User: The target is a GatB/YqeY domain-containing protein, and the site is a patch of helices with a short strand and loops alongside. The binder is a nanobody.

Target sequence: MTQTPLRQRLREALPAAMKARDRPAVTALRATLAAIDNAEAVTTEGGPPESLAIETLPVGVGATEVARRVLTEEDVRRIVRAEADDRERAATEYVELGRPERAEQLRAEAGALLAHL

Starting nanobody: QVQLQESGGGLVQAGGSLRLSCTTSGFSLNSYALSWFRQAPGEEREFVGAIIAVIDITDYADSVKGRFTISRDNAKNTFYLQMNSLKTEDTAVYYCAKGKRLSISRREEGYDYWGQGTQVTVSS

Predicted complex (target, then binder):
Amino acid sequence: MTQTPLRQRLREALPAAMKARDRPAVTALRATLAAIDNAEAVTTEGGPPESLAIETLPVGVGATEVARRVLTEEDVRRIVRAEADDRERAATEYVELGRPERAEQLRAEAGALLAHL
Amino acid sequence: QVQLQESGGGLVQAGGSLRLSCTTSGFSLNSYALSWFRQAPGEEREFVGAIIAVIDITDYADSVKGRFTISRDNAKNTFYLQMNSLKTEDTAVYYCAKGKRLSISRREEGYDYWGQGTQVTVSS
């Protein structure tokens, strides 16, 4: 089976959501792509700060031993699932607090992520 | 509201073992990096190790690699530091912390909520 990687599908979905003025989708996609980027950017703090390097990639790799961690497709799927689950949990809390409009926003955000799983 | 609380510290002889627990509330263990730091008297707070629980990635300070292991139990909202082959230089107050994002940092500035600390004393 040939399928575009999940991370790429999320990247491609963002401009479409913006054109459609789908605010929940834009919010969810941006936050989730940032989470994936953060997980990938695992750094060893033993090397020089990135701002001291003339060229970040060659010098950073040579200076730090571990500049980036390669995420598997399953890693990305787990992160996306976690982002959706957090929104569903928060939505349930907002219903209990008498804030159903906020809960609906969060459920829409979760739905936008789940559509890609 | 976010809370973290360490437990399991105490006095142990060199060569011994302890398991520290960090019980959490107010956030998902899968959404942030989770770490242990320690501070000996008169010293700066030092990175011990961290985990990205959602994808099971860990990182450890060189001084503890092979002796310390971080694990978690999401159902109990708790993560652990298993400390084996303890040395007198492991004596410190140990702190657990929640990262600001889903990324391991070896620096304190990567973490926004901290426990109160638990004392570990390793006697010779």

How do they meet?

Advisor: The structures and changes in binding described here are predictions, not measurements. Numbering is sequential along each chain, with no antibody scheme.

In the binder's CDR2, Val54 rests on target Arg78 and Ile79, Ile55 on Asp75 and Ile79, and Ile57 on Arg69. In CDR3, Leu102 lies against target Ala35, Ala39 and Ile79, Arg101 and Ser103 meet Asn38, and Arg106 and Arg107 reach Glu45. Ser31 in CDR1 hydrogen-bonds to target Asp86. Each binder mutant is compared with the baseline, the best design up to that point.

User: What does Val54→Ile do in CDR2?

Advisor: Predicted affinity falls sharply. Valine fits against target Arg78 and Ile79, but with isoleucine no reliable complex is modelled. Both are hydrophobic and differ by only one carbon, which suggests little spare room against this helix.

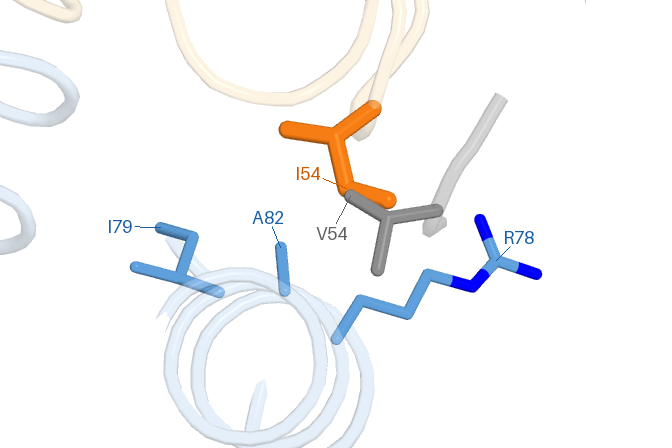
Val54→Ile is shown with the old side chain in gray, the new one in orange, and target Arg78, Ile79 and Ala82 in blue. Here and below, any dashes link polar atoms that lie close in one sampled model; a bond that most other predictions lack is treated as absent in the text.

User: And Val54→Tyr, with Arg107→Ile in CDR3?

Advisor: Predicted binding is greatly reduced, and the nanobody has no convincing placement. Tyrosine may be too large for valine's space, while isoleucine removes a positive charge beside target Glu45. Either substitution could be responsible.

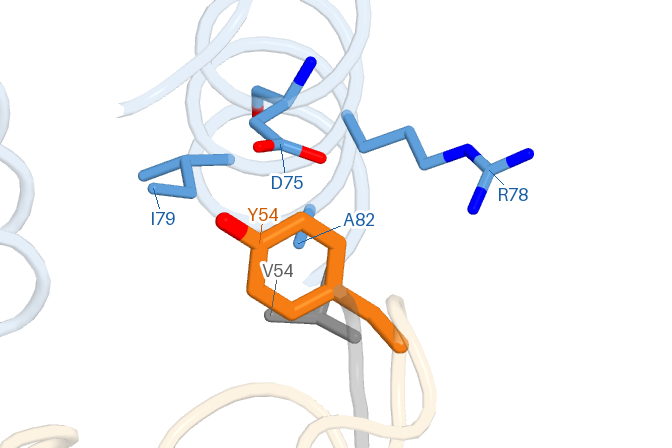
Val54→Tyr is overlaid on the baseline pose beside target Asp75, Arg78, Ile79 and Ala82.

User: How about Ile55→Arg with Arg107→Gln?

Advisor: This mutant has far lower predicted affinity. Its position on the target is uncertain, so there are no new contacts to read. Arginine might seem a partner for target Asp75, but Ile55 also covers the hydrophobic target Ile79, which probably suits a charge poorly. The glutamine's share is unknown.

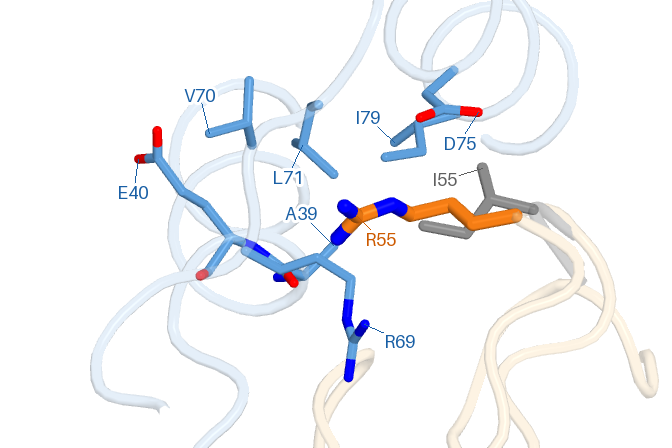
Ile55→Arg is placed on the baseline pose near target Leu71, Asp75 and Ile79.

User: What happens with Ser103→Gln in CDR3?

Advisor: Predicted affinity rises substantially. Serine touches target Asn38 and hydrogen-bonds to its backbone. Glutamine gives up that bond but still lies against Asn38, and it adds contact with target Ala41 and a hydrogen bond to Thr43. The longer polar side chain appears to span from the helix to the neighbouring strand, beyond serine's reach. This mutant becomes the baseline, so Gln103 carries forward.

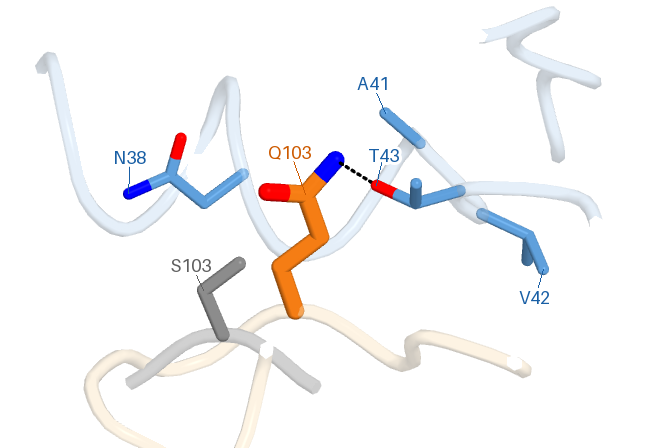
Ser103→Gln appears with target Asn38, Ala41, Val42 and Thr43.

User: What about two tyrosines in CDR2, Ile55→Tyr and Asp59→Tyr?

Advisor: Together they reduce predicted binding severely. In the baseline, Ile55 sits on target Asp75 and Ile79, while Asp59 only grazes target Val42. The mutant yields no dependable arrangement. Crowding by a ring at position 55 is plausible, but the two effects cannot be separated.

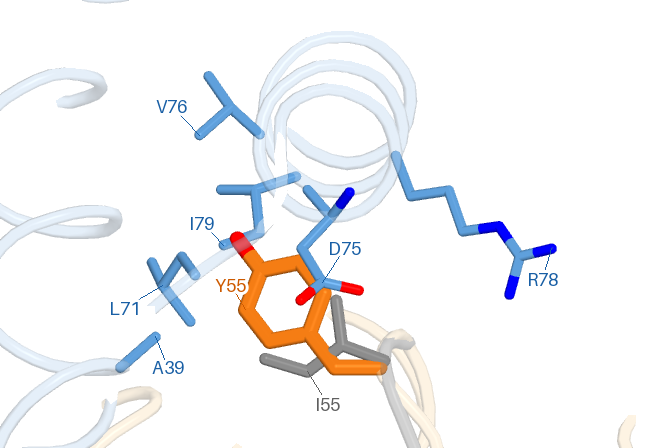
Ile55→Tyr is superimposed on the baseline pose among target Leu71, Asp75, Arg78 and Ile79.

User: And Ile55→Asn alone?

Advisor: Predicted affinity drops steeply, with no clear docking position. Asparagine is close to isoleucine in size but polar, so the likely cost is the loss of hydrophobic contact with target Ile79. Taken with the arginine and tyrosine mutants, this suggests a preference for a medium-sized aliphatic side chain.

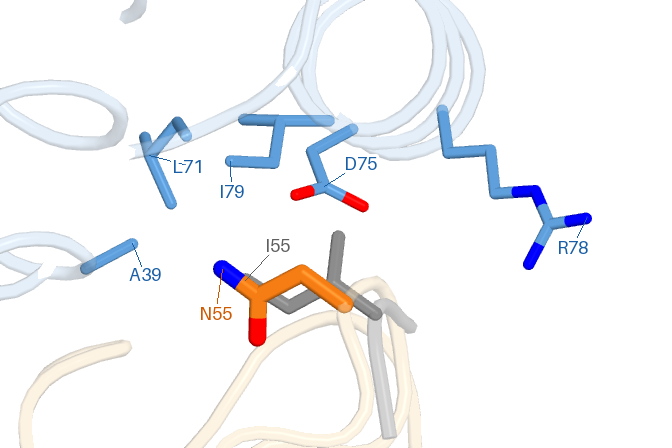
Ile55→Asn is laid over the baseline pose near target Ala39, Asp75 and Ile79.

User: How does Val54→Pro with Arg101→Lys fare?

Advisor: Predicted binding is essentially unchanged. Proline keeps the contact with target Ile79 and trades Arg78 for Ala82, while lysine meets target Asn38 as arginine does. Elsewhere, binder Ser28 and Ser31 gain hydrogen bonds to target Asp86, and binder Asn30 reaches Ala82, but binder Ile52 and Leu102 lose their contacts with target Ala39 and Ile79, respectively. Proline may be tolerated because it is compact, like valine. Neither substitution is kept.

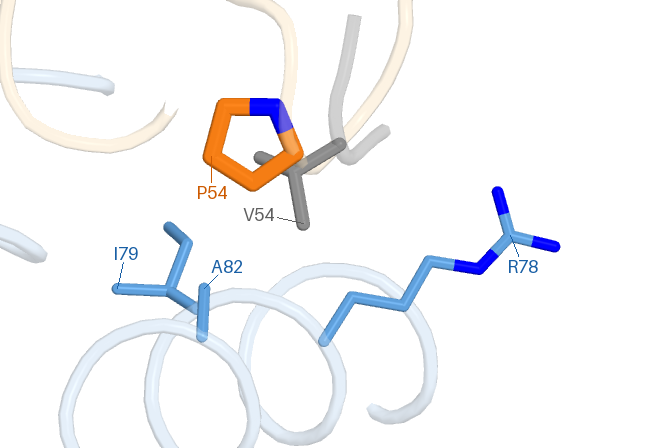
Val54→Pro is drawn beside target Arg78, Ile79 and Ala82.

User: What of Ile52→Tyr in CDR2, paired with Gln103→His?

Advisor: There is a large fall in predicted affinity, and the nanobody sits differently. In the baseline, Ile52 touches target Ala39 and Gln103 reaches the strand. In the mutant, both new side chains hydrogen-bond to target Glu83, and histidine also lies against the target's Ile54. These contacts apparently do not make up for the original arrangement.

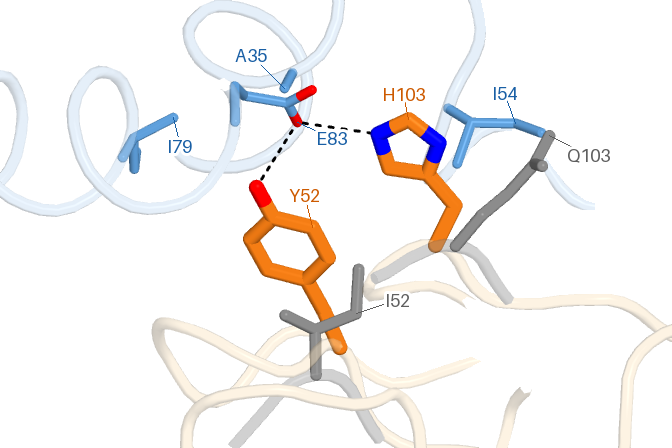
Gln103→His and Ile52→Tyr are shown with target Ala35, Ile54, Ile79 and Glu83, the old binder overlaid on the new pose.

User: Suppose Phe27→Glu in CDR1 is combined with Leu102→Gln in CDR3?

Advisor: Predicted binding is much reduced, and no trustworthy pose emerges. Baseline Leu102 lies on target Ala39 and Ile79, with a backbone hydrogen bond to Ala39, whereas Phe27 just brushes target Arg89. A polar amide may suit that hydrophobic patch poorly, but the added negative charge could also explain the loss.

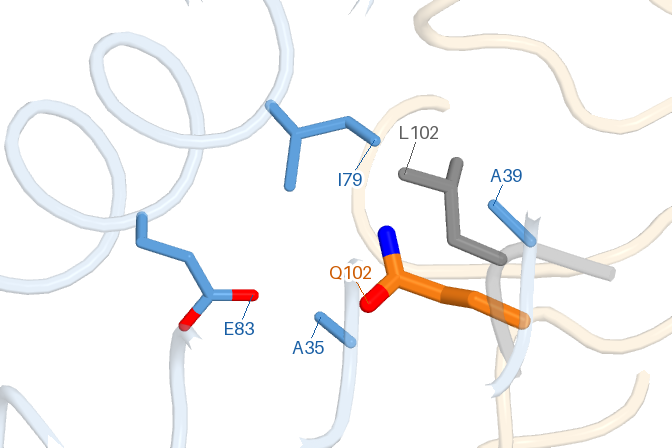
Leu102→Gln is seen with target Ala35, Ala39, Ile79 and Glu83.

User: What does Ile52→Trp do?

Advisor: It lowers predicted affinity drastically. Isoleucine rests on target Ala39, and with tryptophan the complex is no longer well defined. A large ring probably does not fit here, which would also agree with the Tyr52 mutant.

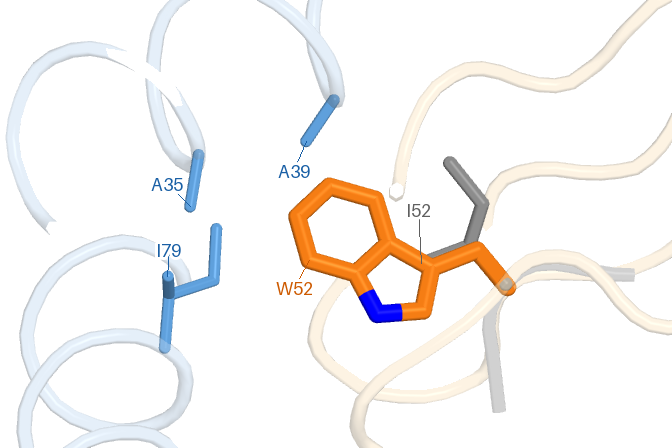
Ile52→Trp is set on the baseline pose beside target Ala35, Ala39 and Ile79.

User: And Lys100→Leu in CDR3?

Advisor: Predicted affinity holds about level. Lysine forms a salt bridge with target Glu50, while leucine makes no consistent contact. The bridge seems to contribute little, as is common when water competes for the charges. The baseline keeps Lys100.

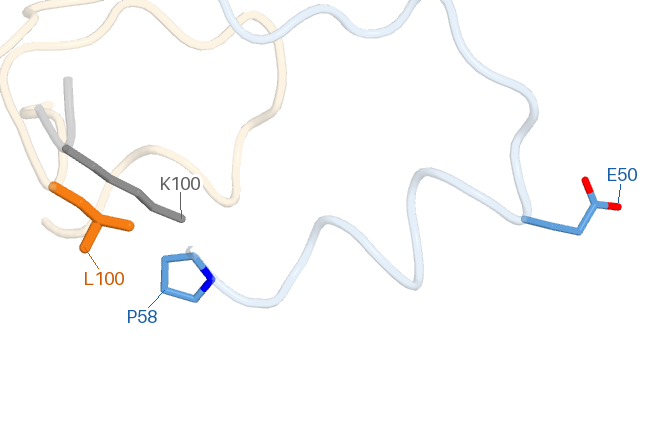
Lys100→Leu is displayed with target Glu50 and Pro58.

User: In CDR1, what comes of Ser28→Arg with Ser31→Phe?

Advisor: Predicted binding is strongly reduced. Both serines only skim the target near Asp86. Arg28 forms a salt bridge with target Glu93 but lies against the like-charged Arg89, and Phe31 presses on target Ile79, Ala82 and Glu83. The nanobody shifts, gaining salt bridges to target Arg78 and Glu83. However, binder Ile52 leaves target Ala39, Ile55 moves from target Asp75 to Ala39, and Leu102 loses its backbone hydrogen bond. Disturbing these central contacts may outweigh the gains.

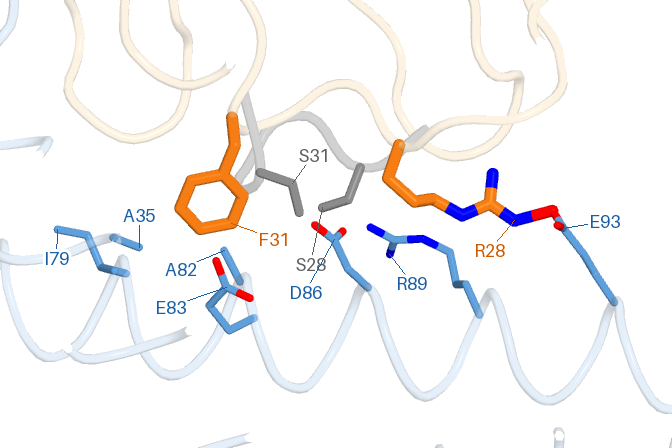
Ser31→Phe and Ser28→Arg appear with target Ile79, Ala82, Glu83, Arg89 and Glu93.

User: How does Ile57→Asn in CDR2 compare?

Advisor: It makes no appreciable difference to predicted binding. Asparagine lies against target Arg69 just as isoleucine does, so this loop contact seems not to need a hydrophobic side chain, unlike position 55. The baseline stays as it is.

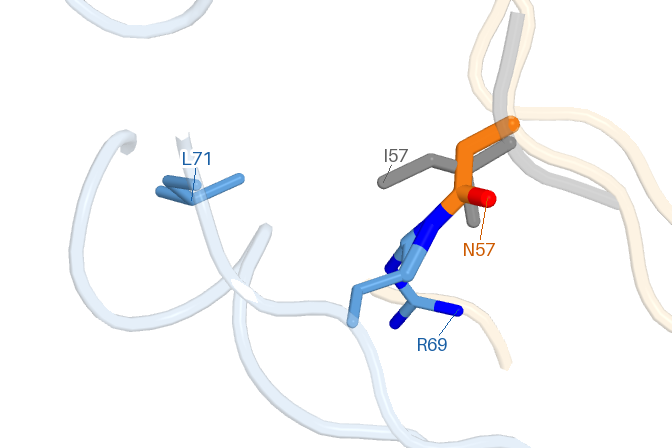
Ile57→Asn is shown next to target Arg69 and Leu71.

User: What about Ser28→Arg with Ser31→Met?

Advisor: Predicted affinity falls a long way. In place of the serines' light contacts, Arg28 pairs with target Asp86 while again lying against Arg89, and Met31 rests on target Ala82 and Glu83. As the pose shifts, binder Arg101 gains salt bridges to Glu83 and Asp86, but Ile52 loses target Ala39 and Gln103 loses target Asn38. Charge repulsion at 28 or hydrophobic bulk at 31 could explain both Arg28 mutants.

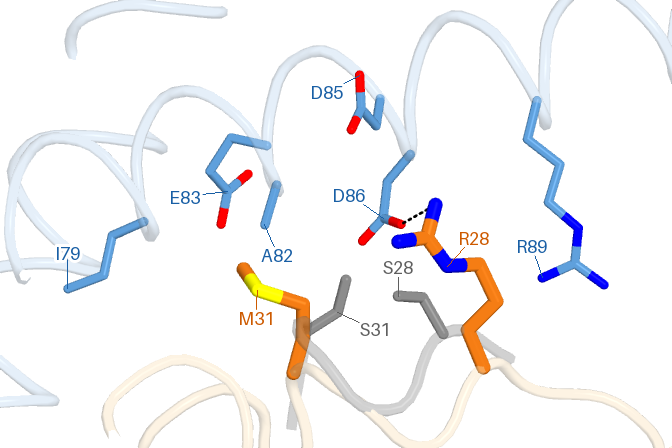
Ser31→Met and Ser28→Arg are drawn with target Ala82, Glu83, Asp86 and Arg89.

User: And Asn30→Trp in CDR1 with Arg107→Gln?

Advisor: The pair reduces predicted binding heavily and leaves the placement unresolved. In the baseline, Asn30 has only glancing contact with target Ala82, as does Arg107 with target Glu45, Gly47 and Pro48. Those contacts do not explain the loss. Every mutant so far that replaces Arg107 fares poorly, but each carries a second substitution.

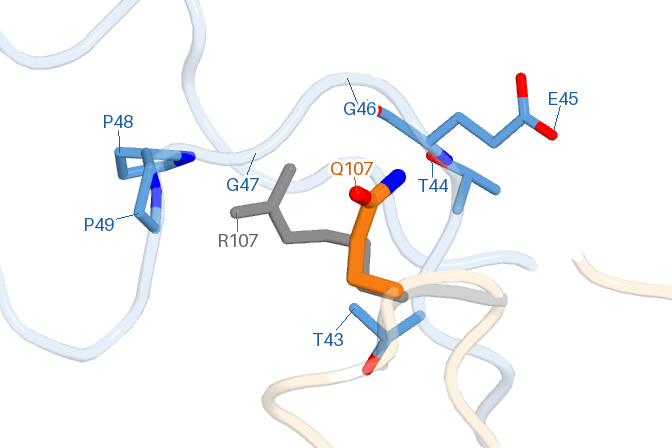
Arg107→Gln is overlaid on the baseline pose along target Thr43 to Pro49.

User: What does Phe27→Glu do by itself?

Advisor: Predicted affinity is far lower. Where phenylalanine brushes target Arg89, glutamate puts a negative charge close to target Asp86. Repulsion is a likely cause, even though binder Arg101 gains salt bridges to target Glu83 and Asp86. The earlier loss with both Phe27→Glu and Leu102→Gln therefore cannot be pinned on position 102.

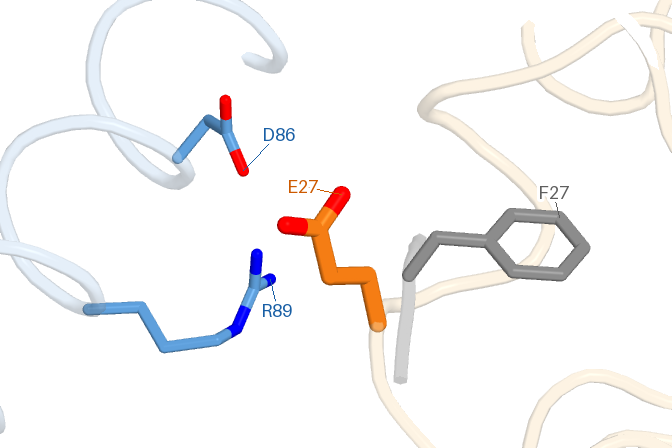
Phe27→Glu is pictured with target Asp86 and Arg89.

User: What happens with Ser31→Asn in CDR1 and Arg106→His in CDR3?

Advisor: Predicted binding is greatly improved. Baseline Ser31 scarcely reaches target Ala82 and Asp86, whereas asparagine hydrogen-bonds to the Ala82 backbone and rests against Asp86. His106 keeps arginine's backbone hydrogen bond with target Thr43 and its contact with Thr44, but lets go of Glu45. A slightly longer polar side chain at 31 may suit the helix, though neither substitution can be credited alone. Both enter the baseline.

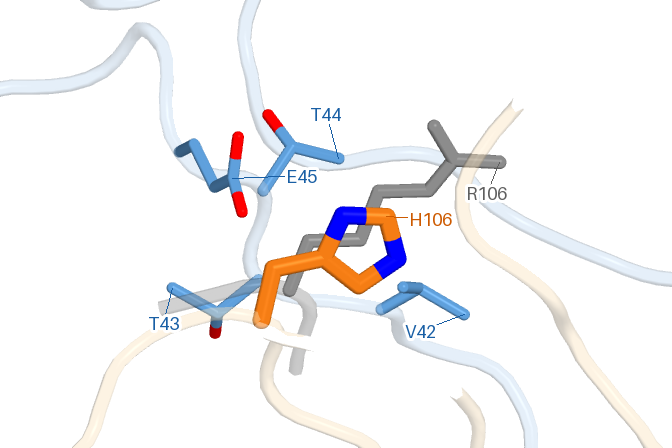
Arg106→His is shown beside target Val42, Thr43, Thr44 and Glu45.

User: Which design is best overall?

Advisor: The one carrying Ser31→Asn, Ser103→Gln and Arg106→His. Its predicted affinity is far above the starting nanobody's, and its interface is modelled with confidence.

Its sequence: QVQLQESGGGLVQAGGSLRLSCTTSGFSLNNYALSWFRQAPGEEREFVGAIIAVIDITDYADSVKGRFTISRDNAKNTFYLQMNSLKTEDTAVYYCAKGKRLQISHREEGYDYWGQGTQVTVSS

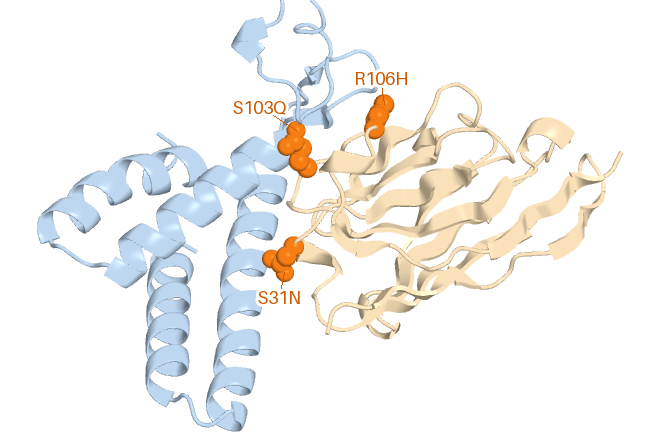
The whole complex shows the target in pale blue and the binder in pale orange, with side chains that differ from the start as orange spheres.

User: So what does this target want from a binder?

Advisor: The predictions favor a closely fitted aliphatic core over target Ala35, Ala39 and Ile79, supplied by binder Ile52, Val54, Ile55 and Leu102. Along the strand, they favor a long polar side chain at 103, with glutamine reaching target Thr43, while binder Ile104 and His106 form backbone hydrogen bonds to that same residue. A modest polar side chain at 31, asparagine, suits target Ala82 and Asp86, at least alongside His106. Binder positions 57 and 100 look more tolerant.

They disfavor extra bulk at binder 52 and 54, polarity at 55, and negative charge at 27. Less certainly, because the substitutions come in pairs, they argue against arginine at 28, large hydrophobic side chains at 31, and replacing Arg107. Preserving the core's fit appears to matter more for predicted binding than adding salt bridges around it.